# Fitting a minibinder to a Roadblock/LC7 family protein

How does a small protein hold on to a surface that mixes oily side chains, acidic groups and exposed backbone? Covering the oily parts can pay, but any polar group that loses its water needs a new partner. That is the problem posed by our target, a Roadblock/LC7 family protein from Campylobacterota.

Here is the target, which may be one domain of the protein: MIEFDQAMKRLRSVNGYLGSAVLNFSGETLYMDEENTNVDIAYSASIFNDAFRMISESSLDVGFAEASLVEARTEDGHVFLVNSSGDTSGDNFSKLTTFAIFRDDGNVALAKMIMEKAVKNMSQAMKEL

And here is our starting minibinder, 86 residues long: MTFEELLQKVLREVDEAAKNFSPETVAQAKALARSIMEGLNSRGLPFKVKLGTGAEGKKKVAFILVKVTYPDGSIEKMAFSIKDSN

Modelled complex:
Amino acid sequence: MIEFDQAMKRLRSVNGYLGSAVLNFSGETLYMDEENTNVDIAYSASIFNDAFRMISESSLDVGFAEASLVEARTEDGHVFLVNSSGDTSGDNFSKLTTFAIFRDDGNVALAKMIMEKAVKNMSQAMKEL
Amino acid sequence: MTFEELLQKVLREVDEAAKNFSPETVAQAKALARSIMEGLNSRGLPFKVKLGTGAEGKKKVAFILVKVTYPDGSIEKMAFSIKDSN
């Protein structure tokens, strides 16, 4: 059993956490949590996934690899994190993206570590299907 | 394992993935899983089925994850989402 919600559960207790999501390769939501925020997490995840893809495409266009992590800080004290499982060797079904919003005074370093582990573990479970 | 044994195993996995879903939603998930597996079995295509769990806010979601292997060796993977009715 692949538990997308359980994989993201630890992130919810990190200081500064506002919300998160897991998206599949087509942009469909596998998990979304907005219980402790008024932010529209589904909309935010969709918009930032689009931006992440543009950054990834730009990297490829100049001869580098796809983006793996994007951290964006806003003028009003928020941090957006987008983290990809990376190259799946032609298995797009196993390619996943995690998204999170934090306050910038939160433990963003820990959040990134959790998200990297979660996206890789979920993607590996999808590959092993 | 026979097809019937595999089907019963998958139906039990639906019960686990859709724990606390309404009885109607569980029945829909089981019907979908059966329909997919019977279709693939009748075509003689090798397949694997696994259940997943997710959420959309407070609403739990289950996923039926399917891998199919075709005669040319190509592989297709699919996901079917089941949302609880409440």

Every structure and binding effect we discuss is predicted by computation, and none is measured.

At the outset, the binder's first strand pairs with the backbone of target I2, F4, L30 and M32, while its second and third strands lay side chains against target residues including F4, L30, F93 and L129. Each step changes the incumbent, meaning the best design so far. Residues belong to the binder unless I call them the target's.

## Step 1: F21->L

Our first mutant is F21->L, and the prediction classes it as roughly affinity-neutral. Neither side chain makes a lasting contact with the target from this loop, which probably explains the indifference. We keep the starting design.

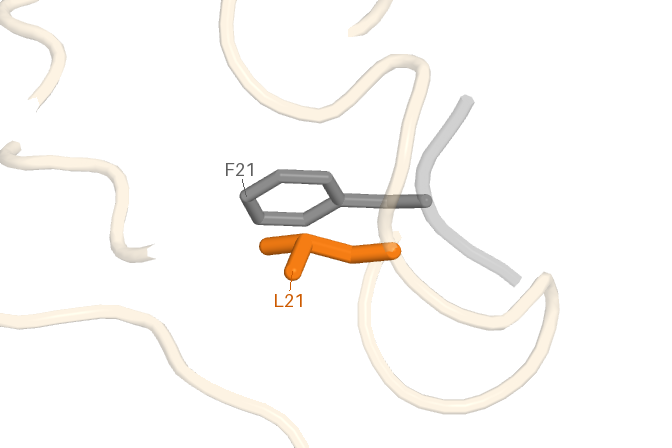
F21->L, with the old side chain gray and the new one orange; target residues, otherwise blue, are too distant to appear. In every panel, a dashed line is a polar contact in that particular model; the text goes by what most predictions agree on, which may be fewer bonds.

## Step 2: E16->L, A17->R, L51->M

The binder with E16->L, A17->R and L51->M is predicted to underperform the incumbent. In the first helix, position 16 lets go of target M1, while position 17 still touches it. M51 preserves the strand's backbone bond to target I2 and also reaches target M1. Elsewhere some contacts form, but K60 loses its salt bridge to target D5. Those losses may contribute, though we cannot single out one change.

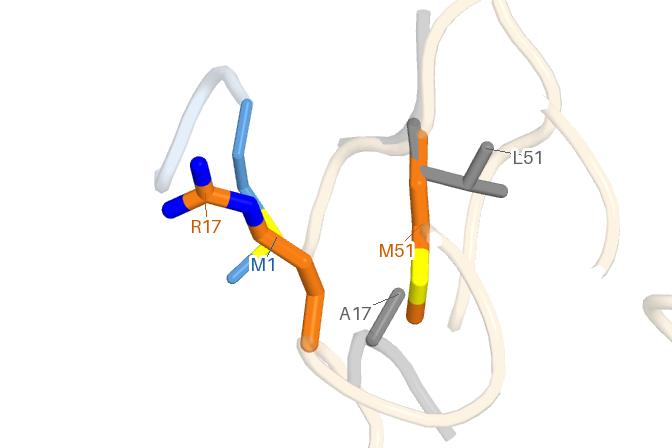
L51->M and A17->R beside target M1.

## Step 3: E56->Q, L65->F, K77->R

The expected effect of E56->Q, L65->F and K77->R is much weaker binding. Q56 gains a hydrogen bond to the backbone of target T29. On the second strand, F65 trades target I2 and L129 for target F4, F93 and M126. On the third, R77 keeps the salt bridge to target D91 but loses lysine's bond to the backbone of target M126. K60 also parts from target D5. Perhaps the larger side chains fit this region poorly.

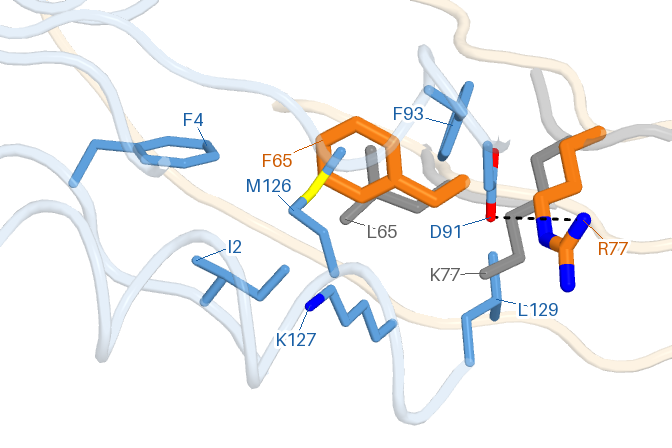
L65->F and K77->R among target I2, F4, D91, F93, M126 and L129.

## Step 4: K48->E, L51->K, K58->M

Against the incumbent, K48->E, L51->K and K58->M are predicted to leave a far poorer binder. Beforehand, K48 grazes target L129, L51 pairs with target I2, and loop residue K58 rests against target E35. The variant has no reliable placement, so we cannot read its contacts. Losing net positive charge beside an acidic surface is one possible cause.

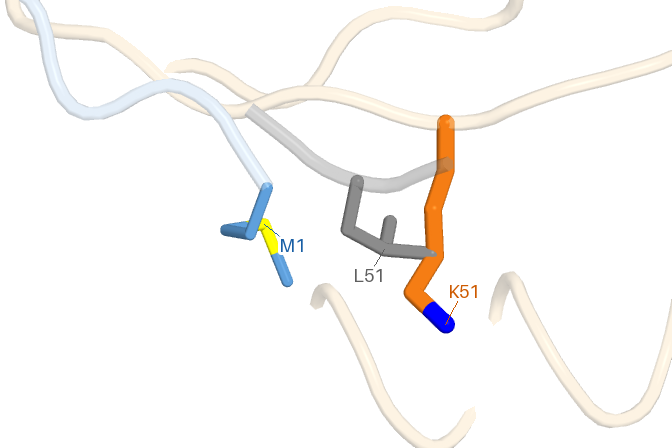
L51->K near target M1.

## Step 5: K50->L, K67->I, M78->F

Put K50->L, K67->I and M78->F in the binder, one on each strand, and we expect far poorer binding than the incumbent's. K50 had lain against target M1 and I2, M78 had brushed target F93, and K67 had hydrogen-bonded to the backbone of target L129. An isoleucine side chain cannot make that bond, but with the new complex so uncertain, this is only a suspicion.

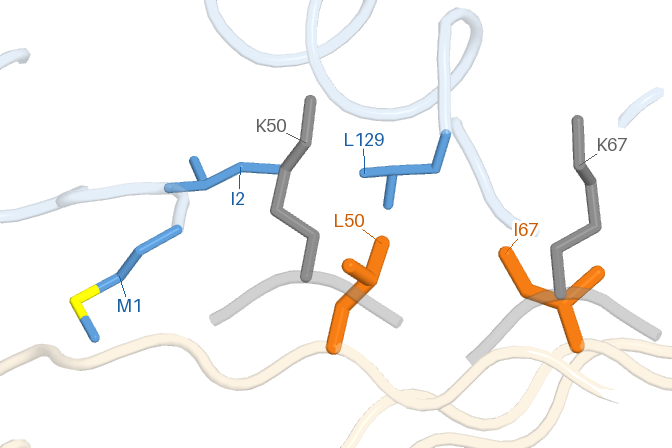
K50->L and K67->I with target M1, I2 and L129.

## Step 6: E56->H, G57->S, F80->H

The mutant carrying E56->H, G57->S and F80->H is classed by prediction as affinity-enhancing. Where E56 only skimmed the surface, H56 hydrogen-bonds to the backbone of target T29 and leans on target M32. In the adjoining loop, S57 keeps its backbone pairing with target M32, adds a bond to the backbone of target E34 and touches target E35. Position 80 has no persistent contact either way.

Farther off, E76 meets target F93 and K77 bonds to target S94, while A17 leaves target M1. The added bonds around the first strand's end plausibly help, although no change is isolated. All three go forward in the new incumbent.

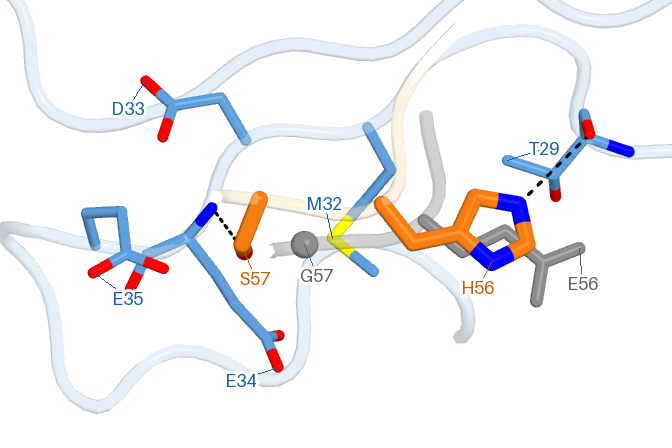
G57->S and E56->H alongside target T29, M32, E34 and E35.

## Step 7: G52->K, H56->N, S57->K

With G52->K, H56->N and S57->K, the binder is predicted to fall far short of the incumbent. We replace both residues that have just gained contacts, and put a long, charged side chain where glycine sat close to target M1, I2 and F4. No trustworthy arrangement emerges. Crowding of the paired strand is a reasonable guess, but any of the changes could matter.

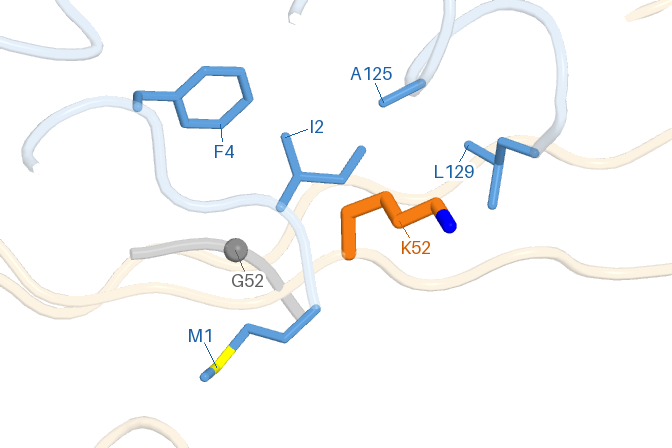
G52->K, laid onto the earlier design's pose, near target M1, I2, F4, A125 and L129.

## Step 8: V49->L

The predicted effect of V49->L is weaker binding. Both side chains merely graze target L129 from the first strand. Elsewhere, E16 and T53 release target M1 as A17 meets it, and A79 replaces E76 against target F93. These contacts offer no clear explanation.

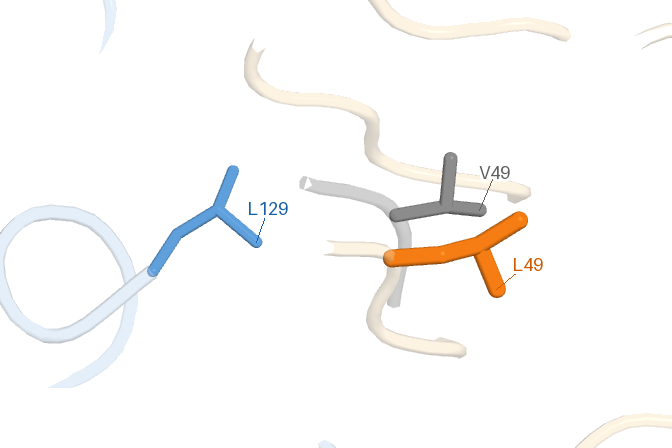
V49->L beside target L129.

## Step 9: K77->Y

Compared with the incumbent, K77->Y is predicted to make a much poorer binder. Look at what lysine does here: its carbon chain lies against target F93, while its charged tip pairs with target D91 and bonds to target S94 and the backbone of target M126. Tyrosine touches target F25, D91 and F93, and even hydrogen-bonds to that aspartate, but the salt bridge and the other bonds disappear. Extra aromatic packing apparently cannot replace this polar network.

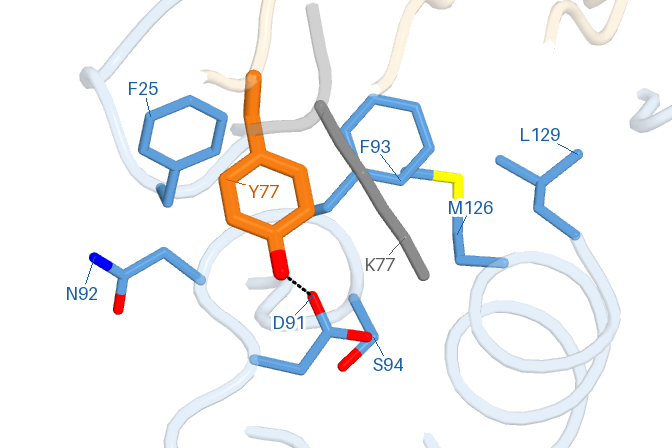
K77->Y among target F25, D91, F93, S94 and M126.

## Step 10: F63->Y

F63->Y in the binder gives, by prediction, poorer binding than the incumbent's. The ring still sits against target F4 and L30, and new hydrogen bonds reach the backbone of target T29 and L30. Meanwhile T53, S57 and E76 lose packing contacts. Accommodating the hydroxyl may shift the interface, or cost more in lost water than its bonds repay.

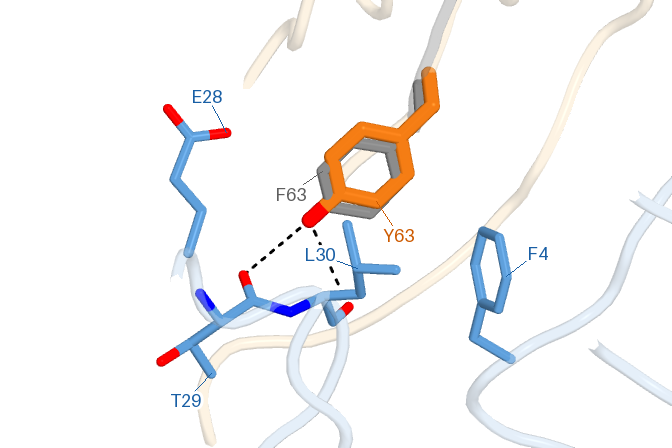
F63->Y with target F4, E28, T29 and L30.

## Step 11: K48->S, F63->L, A79->G

For the mutant with K48->S, F63->L and A79->G, the computed classification is strongly affinity-reducing. Every side chain shrinks. K48 rests on target L129 in the incumbent, whereas serine hardly reaches it. L63 still meets target F4 and L30 with a smaller surface, and position 79 remains marginal near target E28. Thinner packing is a plausible shared cause.

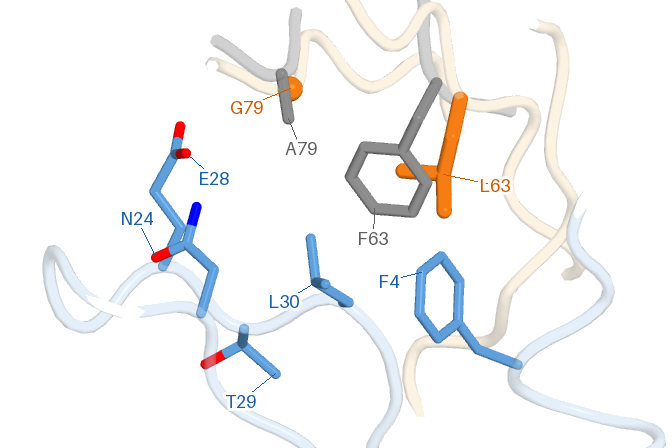
F63->L and A79->G near target F4, N24, E28 and L30.

## Step 12: A55->V

The binder with A55->V is predicted to underperform the incumbent by a wide margin. Alanine nestles against target Y31 while its backbone pairs with target L30 and M32. With valine, the model finds no convincing way to dock. A branched side chain is probably too bulky to let these backbones meet.

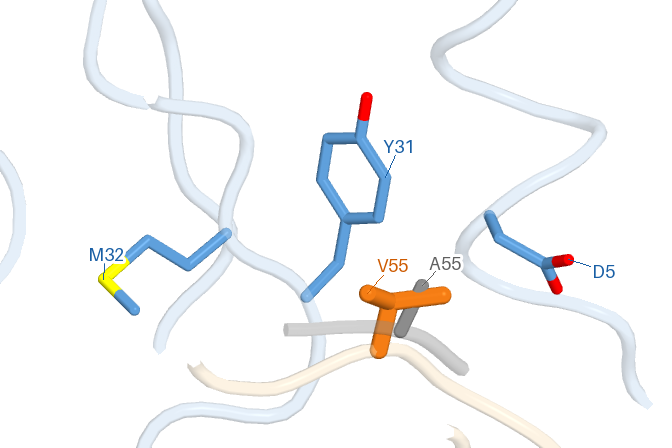
A55->V beside target D5, Y31 and M32.

## Step 13: K50->M

The expected effect of K50->M is stronger binding. This first-strand position moves its packing from target M1 and I2 to target L129. Methionine is long and flexible like lysine, but uncharged, which may suit these oily neighbours. Elsewhere A17 and A79 regain contacts, while E16, T53 and S57 lose some. The change joins the incumbent.

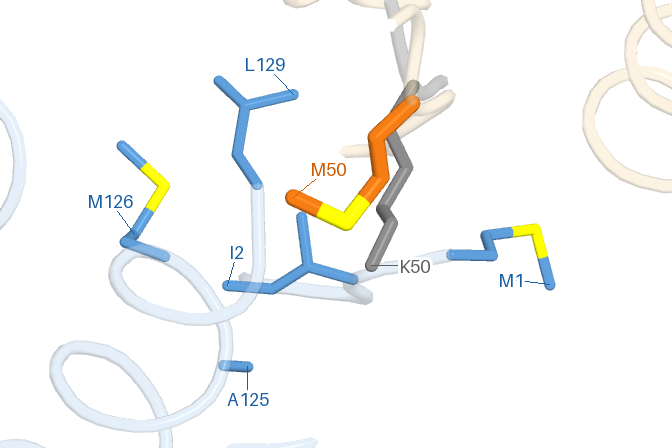
K50->M among target M1, I2, A125, M126 and L129.

## Step 14: G54->H

Against the incumbent, G54->H is predicted to leave a far poorer binder. Glycine sits within the paired strand, just touching target F4, D5 and L30. The histidine variant cannot be placed with confidence, and I would infer that there is too little room here for a ring.

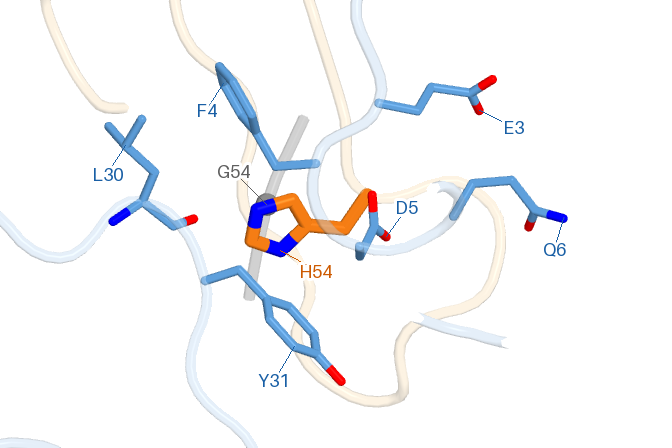
G54->H, laid onto the earlier design's pose, near target F4, D5, L30 and Y31.

## Step 15: L51->F, S57->E, V66->W

With L51->F, S57->E and V66->W in the binder, we expect far poorer binding than the incumbent's. L51 had paired with target I2, S57 had bonded to target M32 and E34, and V66 had scarcely touched target L129. The new binding geometry is unresolved. Glutamate might be repelled by the target's acidic D33, E34 and E35, though either added ring could also interfere.

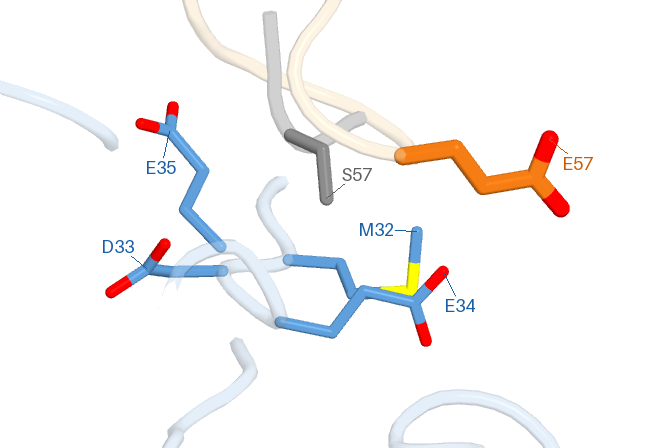
S57->E, laid onto the earlier design's pose, beside target M32, D33, E34 and E35.

## Step 16: A79->L

The mutant is A79->L, and its predicted classification is affinity-enhancing. From the third strand, alanine packs only against target F93, whereas leucine spans target L30 and F93. M50 also gains contact with target E128, and L65 with target F93 and M126. Leucine seems to fill a hydrophobic gap, and we carry it forward.

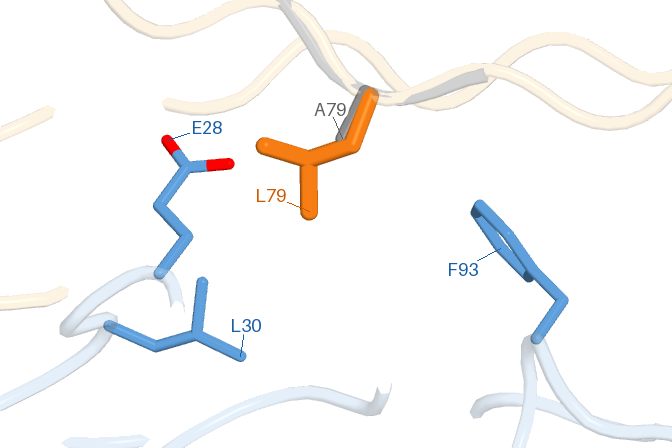
A79->L with target E28, L30 and F93.

## The design with K50->M, E56->H, G57->S, A79->L and F80->H

This incumbent is our best design overall: MTFEELLQKVLREVDEAAKNFSPETVAQAKALARSIMEGLNSRGLPFKVMLGTGAHSKKKVAFILVKVTYPDGSIEKMLHSIKDSN

It is predicted to bind far better than the starting design, and its interface is modelled with confidence.

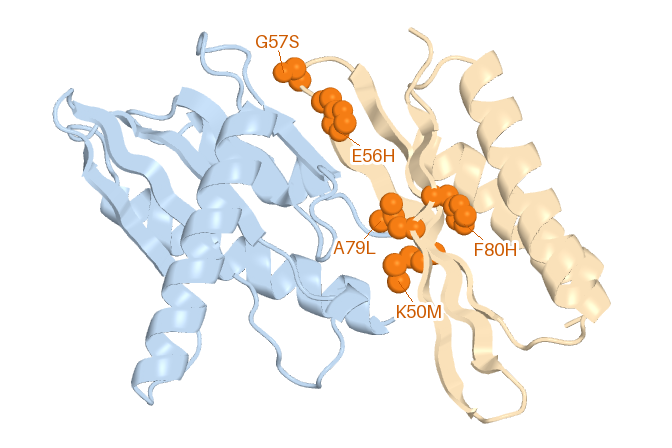
The whole final complex, with the target pale blue, the binder pale orange and the side chains that differ from the start as orange spheres.

So what does this target want? The predictions favor a closely paired first strand, with L51 and T53 bonding to the backbone of target I2 and F4, and A55 and the loop's S57 to target M32. They favor keeping glycine at 54 and alanine at 55. Histidine at 56 and serine at 57 supply further hydrogen bonds, although their predicted benefit is seen only together with H80.

Beside that strand, they favor hydrophobic packing: methionine at 50, phenylalanine at 63, and leucine at 65 and 79, covering target I2, F4, L30, F93, M126 and L129. Lysine is favored at 77, where it pairs with target D91, and the retained K48 and K67 bond to the backbone at the target's C-terminus.

They argue against bulk at 54 and 55, tyrosine at 63 or 77, and leucine at 49. More tentatively, since these changes come in groups, they discourage lysine at 52 and long charged residues at 57. In these models, added hydrophobic bulk pays where there is a gap to fill, and side chains do best staying small where the backbones crowd together.